Changing a nanobody against an ArsR family regulator

The target was an ArsR family transcriptional regulator from the PVC group.

Target sequence: MAPNALLQSNRLFKAFADPTRLRILNLLRARQLCVCELIAVLKLPQSTVSRHLAYLKRAGLVDSWEEGARANYRLAKPGGKLHQALLGCVGTCLGDEVGQFKVDRQALLEKAIRC

Starting nanobody, numbered sequentially along the chain: QVQLVESGGGSVQAGGSLRLSCAASGVTSSDVIMGWFRQAPGKQREFVAAIDLLNDDLYYADSVKGRFTITRDNAKNTMYLQMDSLKPEDTAVYYCNAIVIYRDGSSQEYWGQGTQVTVSS

Folding the sequences together gives this model.
Amino acid sequence: MAPNALLQSNRLFKAFADPTRLRILNLLRARQLCVCELIAVLKLPQSTVSRHLAYLKRAGLVDSWEEGARANYRLAKPGGKLHQALLGCVGTCLGDEVGQFKVDRQALLEKAIRC
Amino acid sequence: QVQLVESGGGSVQAGGSLRLSCAASGVTSSDVIMGWFRQAPGKQREFVAAIDLLNDDLYYADSVKGRFTITRDNAKNTMYLQMDSLKPEDTAVYYCNAIVIYRDGSSQEYWGQGTQVTVSS
């Protein structure tokens, strides 16, 4: 039986409804990142960053893979119209209204961070 | 197919000014981060300045804040870097860079061929 579409939409909205997860999604829009890059930019504990990444992965918003001891993340291909619209809105709807996004981008651009 | 072409490099004495241009062609997304990186001989490429074309956010490396200004001209699909109060340590090859972000969550990074800037004391 196909999943309830309203329930699936609710889970997607909930995955976007967090300041840290919005910051992660915004950073991943430009390129894939390893966990250490995300920790360095977000300035949050590793356990907090890892918990949010796991949430995003369960929600189907990011893909991950390991290279040695490093965990890498990228945006998952949108699974539907709602997913694509929400992801696009992180850039188009939130862009200049979220000062933290500018701070995050500046930090990533300035640092040659390597895992 | 995206192409980036830099121009405006050259030689100038310390304290002088130059303006770099980067003409972009083949860009089909409005969600683009364009900017400048530079590389001096024997050093790693470093960030200089960038502009987010979607919202006009501006980004500058600390070493150039107050001296360099990035602008754009949408009618010409061109980005500029105005470099004032130039110092010998600004001597480098300057590269135009673009990250084009697509609706499917993918992104692509493009580089120009570079233009030489030389600042003599």

All structures and binding outcomes described here came from computation, and none was measured.

The first candidate changed isoleucine 99 to valine and serine 106 to tyrosine, both in CDR3. Ile99 had rested against the target's Ala30, while Ser106 had no steady contact. Predicted affinity went up, and this became the reference. Val99 still met Ala30, Tyr106 found no lasting partner, and the binder's Glu109 gained a salt bridge to the target's Arg114. The loop may have settled differently, but neither change could be credited alone.

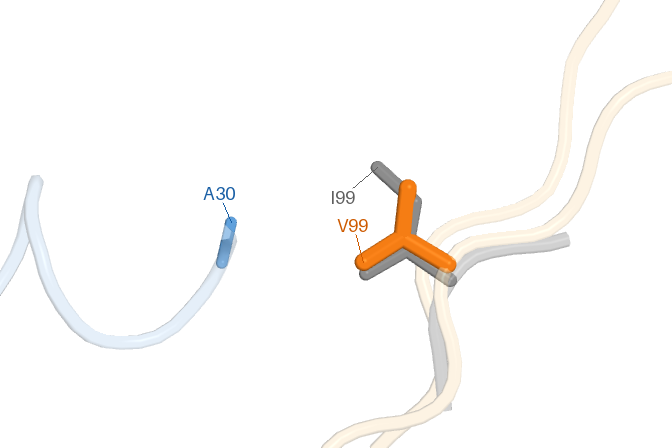
Isoleucine 99 to valine beside Ala30, with the old side chain gray, the new one orange and target residues blue. Throughout, dashed lines are the polar contacts of just the one model drawn; some don't hold up in repeat predictions, and the text doesn't count them.

Next came aspartate 56 to glycine, at a CDR2 position with no steady hold on the target. Affinity was gained in the prediction, and the glycine was carried forward. It made no lasting contact either, so the contacts did not explain the gain.

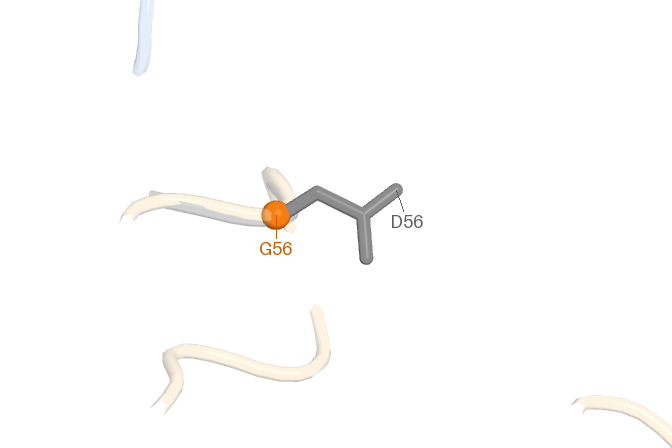
Aspartate 56 to glycine, with no target residue near enough to draw.

Tyrosine 59 to tryptophan in CDR2 was paired with arginine 103 to phenylalanine in CDR3. Tyr59 had lain along the target's helical Lys102, Arg105, Gln106 and Leu109, and Arg103 had made a backbone hydrogen bond to the target's Gln84. Of the two designs, the reference was by far the better predicted binder. Trp59 kept its neighbors and hydrogen bonded to the Lys102 backbone, and Phe103 kept the Gln84 bond. However, the binder's Ile33 lost Arg105 and its Asp57 lost Lys102. The larger ring may have pushed the surfaces apart, though either change could have been responsible.

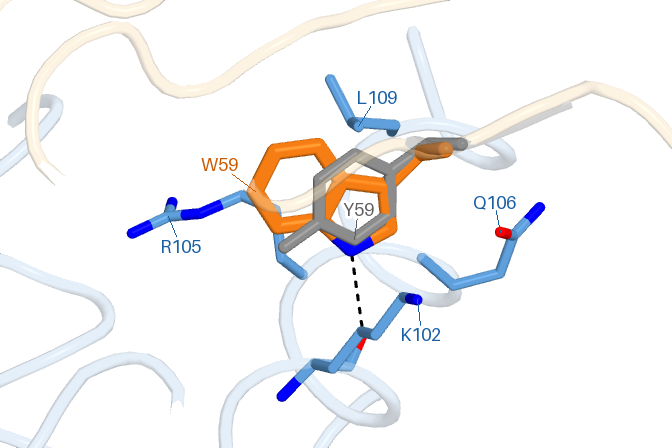
Tyrosine 59 to tryptophan among the target's Lys102, Arg105, Gln106 and Leu109.

Another candidate changed isoleucine 101 to glutamine in CDR3, where the isoleucine had packed against the target's Arg29 and Ala30. Predicted affinity fell steeply. The complex could not be placed with confidence, so there were no new contacts to read. A polar amide probably suited the methyl of Ala30 and the aliphatic stem of Arg29 poorly.

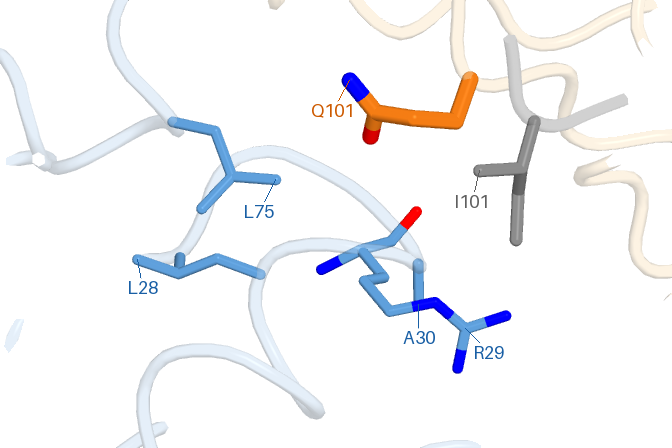
Isoleucine 101 to glutamine near the target's Leu28, Arg29, Ala30 and Leu75.

Isoleucine 101 to glycine removed the side chain from that same patch. Much of the computed affinity was lost as a result. Gly101 held nothing steadily, and the binder's Arg103 lost its bond to Gln84. New hydrogen bonds, from the binder's Asn55 to the target's Asp96 and from its Ser107 to the Arg29 backbone, apparently could not replace the missing nonpolar packing.

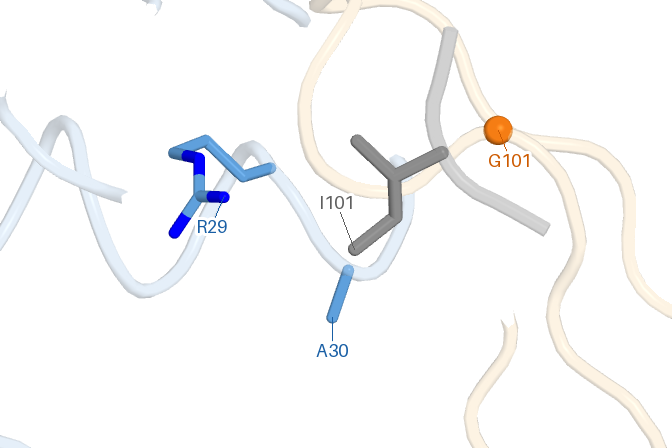
Isoleucine 101 to glycine beside the target's Arg29 and Ala30.

Leucine 54 to lysine altered a CDR2 residue that leaned on the target's Thr92. Neither design was clearly the better predicted binder, and the reference stayed. Lys54 kept the packing and added a hydrogen bond to Thr92, perhaps worth little if water competed for the same groups.

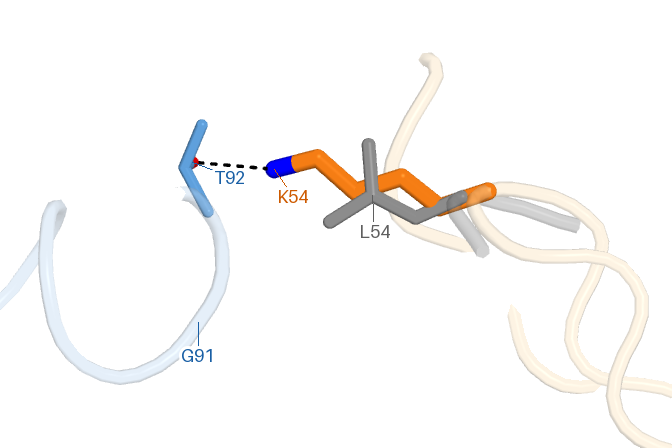
Leucine 54 to lysine near the target's Gly91 and Thr92.

Tyrosine 59 to aspartate put a short acid in place of the ring lying on the target's helix from Lys102 to Leu109. Predicted affinity dropped sharply. The nanobody took a different pose, with Asp59 forming salt bridges to the target's Arg11 and Arg58 and packing against the latter. Despite the positive charges on the original helix, that surface seemed to need broad coverage more than an opposite charge.

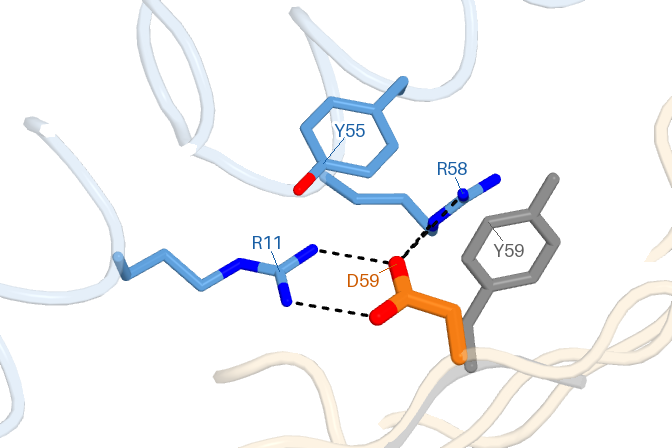
Tyrosine 59 to aspartate, with the old binder laid onto the new pose near the target's Arg11, Tyr55 and Arg58.

Leucine 54 to asparagine tried a small polar side chain at the contact with Thr92. Modelled affinity was essentially neither gained nor lost, and leucine was retained. Asn54 only grazed the target's Gly91 and Thr92, which suggested that packing here contributed little.

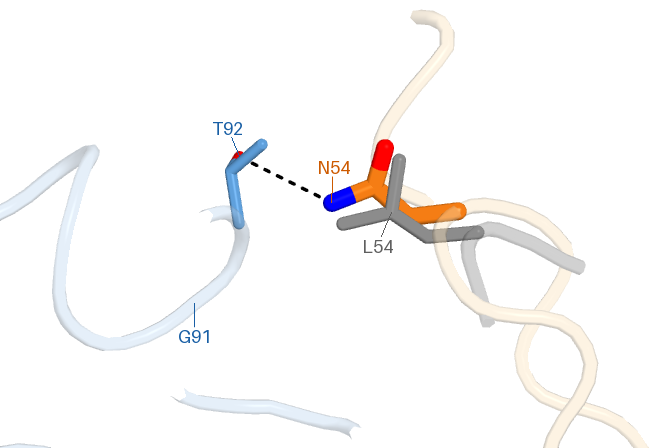
Leucine 54 to asparagine near the target's Gly91 and Thr92.

Isoleucine 101 to leucine kept the size and nonpolar character of the residue on Arg29 and Ala30 but moved its branch point. The reference was much the stronger predicted binder. Leu101 touched the target's Arg29 and Leu75 but left Ala30, and the binder's Tyr106 gained packing and a hydrogen bond with the target's Arg74. Meanwhile the binder's Asn55, Asp57 and Arg103 lost Asp96, Lys102 and Gln84, respectively. Taken with glutamine and glycine, this suggested that the site required isoleucine's particular shape as well as its hydrophobicity.

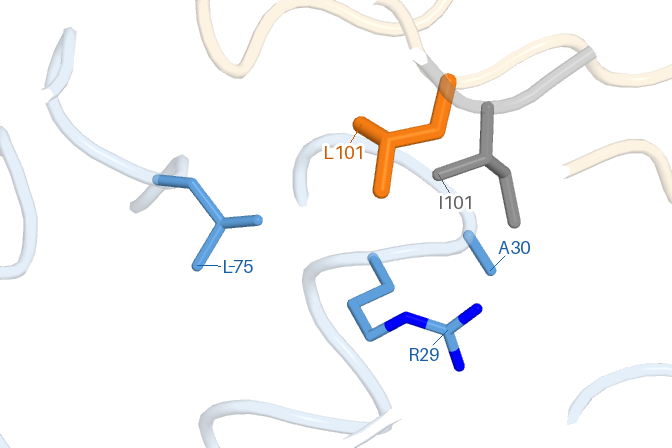
Isoleucine 101 to leucine among the target's Arg29, Ala30 and Leu75.

The following candidate combined leucine 54 to phenylalanine with glutamate 109 to glutamine in CDR3. The old residues had packed on the target's Thr92 and formed the salt bridge to its Arg114, respectively. Predicted affinity went down a long way. Phe54 still met Thr92, but Gln109 had no steady partner. The binder's Asn55 lost Asp96, while its Asp62 gained a backbone hydrogen bond to the target's Glu110. Since position 54 had tolerated other residues, the lost salt bridge was a plausible cause, although the bulky ring could not be ruled out.

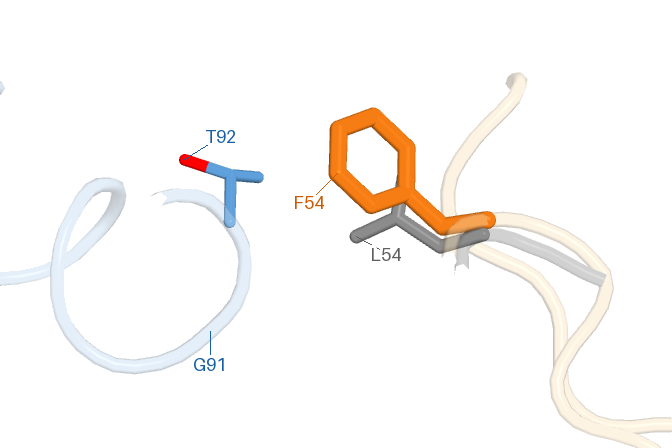
Leucine 54 to phenylalanine near the target's Gly91 and Thr92.

Tyrosine 59 to arginine replaced the ring on the target's Lys102, Arg105, Gln106 and Leu109 with a flexible cation. The change cost a great deal of predicted affinity, and no reliable binding arrangement emerged. Repulsion from Lys102 and Arg105 may have contributed, but aspartate had also fared badly, so loss of the ring's fit was the likelier common cause.

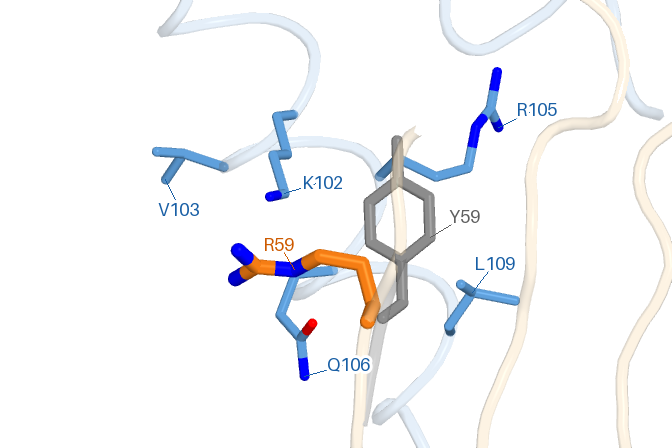
Tyrosine 59 to arginine, laid onto the earlier pose beside the target's Lys102, Val103, Arg105, Gln106 and Leu109.

Glycine 105 to tyrosine changed a CDR3 residue that had only brushed the target's Leu75, Pro78 and Leu87. Here the variant was the better predicted binder, and it became the reference. Tyr105 lay across the target's Leu75, Ala76, Lys77 and Pro78, where a strand runs into a loop. The binder's neighboring Asp104 also gained a hydrogen bond to Gln84 and packing against Leu87 and Gly88. The ring probably covered unused nonpolar surface and helped seat CDR3.

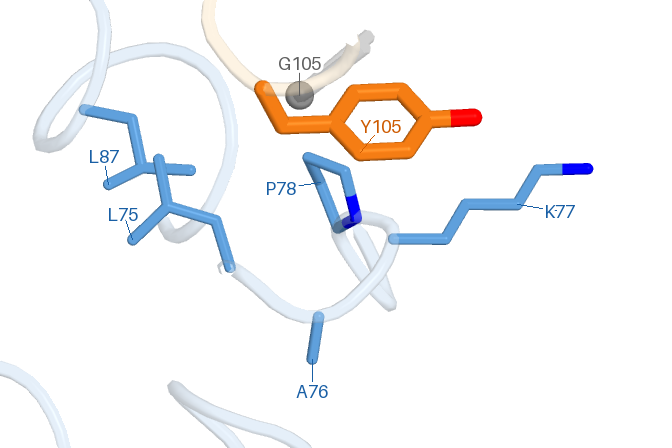
Glycine 105 to tyrosine beside the target's Leu75, Ala76, Lys77, Pro78 and Leu87.

Leucine 58 to valine in CDR2 came together with isoleucine 101 to glutamate. Leu58 had scarcely reached the target's Lys102, while Ile101 sat on Arg29 and Ala30. Predicted affinity plunged, and the complex could not be modelled confidently. Glutamate was the likelier cause given the other results at 101, even with Arg29 available as a partner, but the valine was never tested alone.

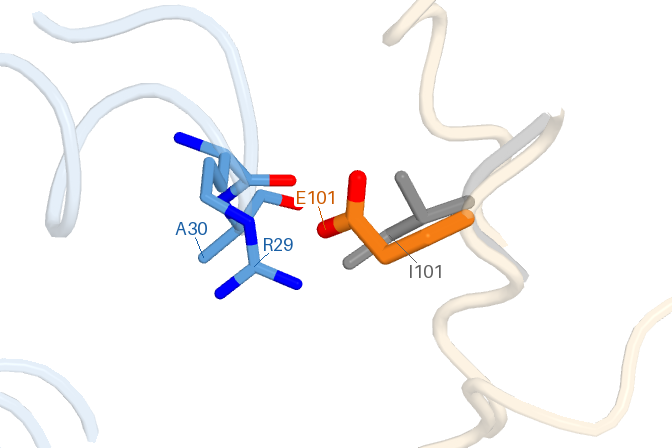
Isoleucine 101 to glutamate beside the target's Arg29 and Ala30.

Tyrosine 105 to proline replaced the ring spanning the target's Leu75 to Pro78. A large share of the computed affinity was lost. Pro105 made no steady contact, the binder's Arg103 and Asp104 both lost their bonds to Gln84, and Asp104 left Leu87. The binder's Tyr106 reached Arg74 and its Ser107 bonded to the Arg29 backbone. Proline probably both removed the packing and bent the loop away from its former seat.

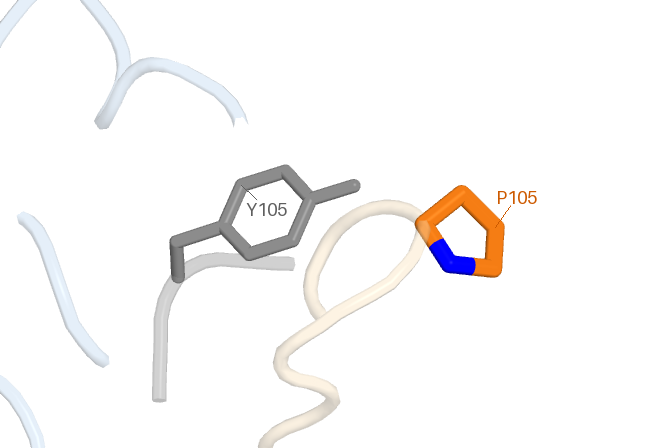
Tyrosine 105 to proline, with the old binder laid onto the new pose and no target residue near enough to draw.

Aspartate 31 to glycine, in CDR1, changed a residue that formed a salt bridge with the target's Arg29. The reference was the better predicted binder, by a plain but not large margin. Gly31 had no steady contact, but the binder's Asp104 took up a salt bridge with Arg29, and its Asn55 bonded to the backbone of the target's Gly95. The substitute pairing may have softened the loss.

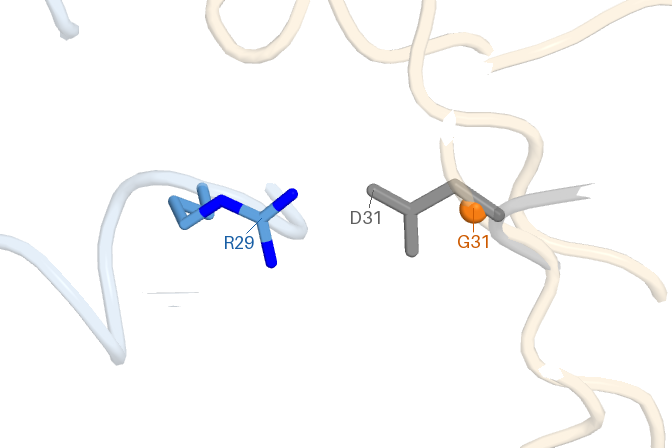
Aspartate 31 to glycine beside the target's Arg29.

Alanine 50 to isoleucine enlarged a CDR2 residue that had only just reached the target's Leu109. Predicted affinity went down steeply. Ile50 did pack against Leu109, but the binder's Ile33 lost Arg105, its Asp104 lost the bond to Gln84, and its Glu109 lost Arg114. The extra bulk probably acted as a wedge, making a local contact at the expense of others.

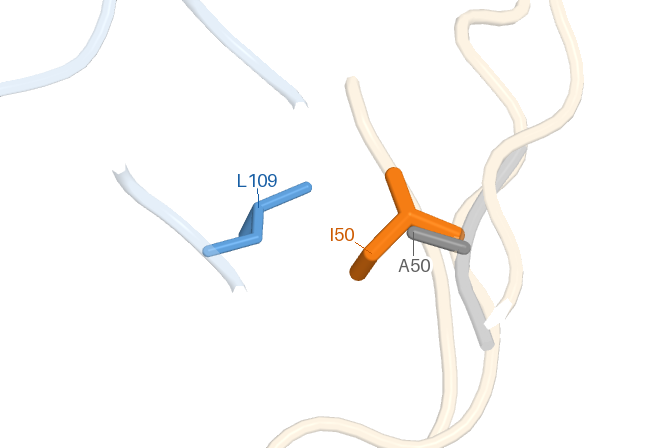
Alanine 50 to isoleucine beside the target's Leu109.

The best design overall carried aspartate 56 to glycine, isoleucine 99 to valine, glycine 105 to tyrosine and serine 106 to tyrosine. It was predicted to bind far better than the starting nanobody, with a confidently modelled interface.

Final sequence: QVQLVESGGGSVQAGGSLRLSCAASGVTSSDVIMGWFRQAPGKQREFVAAIDLLNGDLYYADSVKGRFTITRDNAKNTMYLQMDSLKPEDTAVYYCNAVVIYRDYYSQEYWGQGTQVTVSS

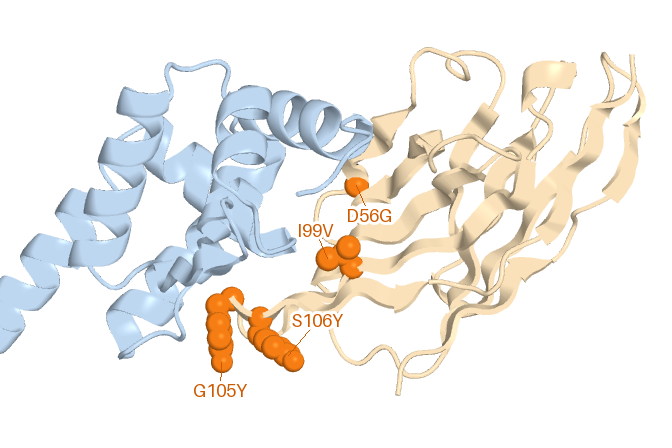
The whole final complex, with the target pale blue, the binder pale orange and side chains that differ from the start as orange spheres.

For this target, the predictions favored closely fitted packing at the binder's positions 59, 101 and 105. That meant tyrosine at 59 along the target's helix from Lys102 to Leu109, isoleucine at 101 on Arg29 and Ala30, and tyrosine at 105 across Leu75 to Pro78, with the binder's Arg103 and Asp104 holding Gln84 nearby. They also favored an acid at binder position 31 for the target's Arg29, and probably another at 109 for Arg114. The binder's position 50 did best small and glycine was preferred at 56, while 54 accepted lysine or asparagine without benefit. The changes to avoid were charge at 59, any of the tested replacements at 101 including leucine, proline at 105 and added bulk at 50. A new contact was expected to help only when the rest of the interface stayed seated.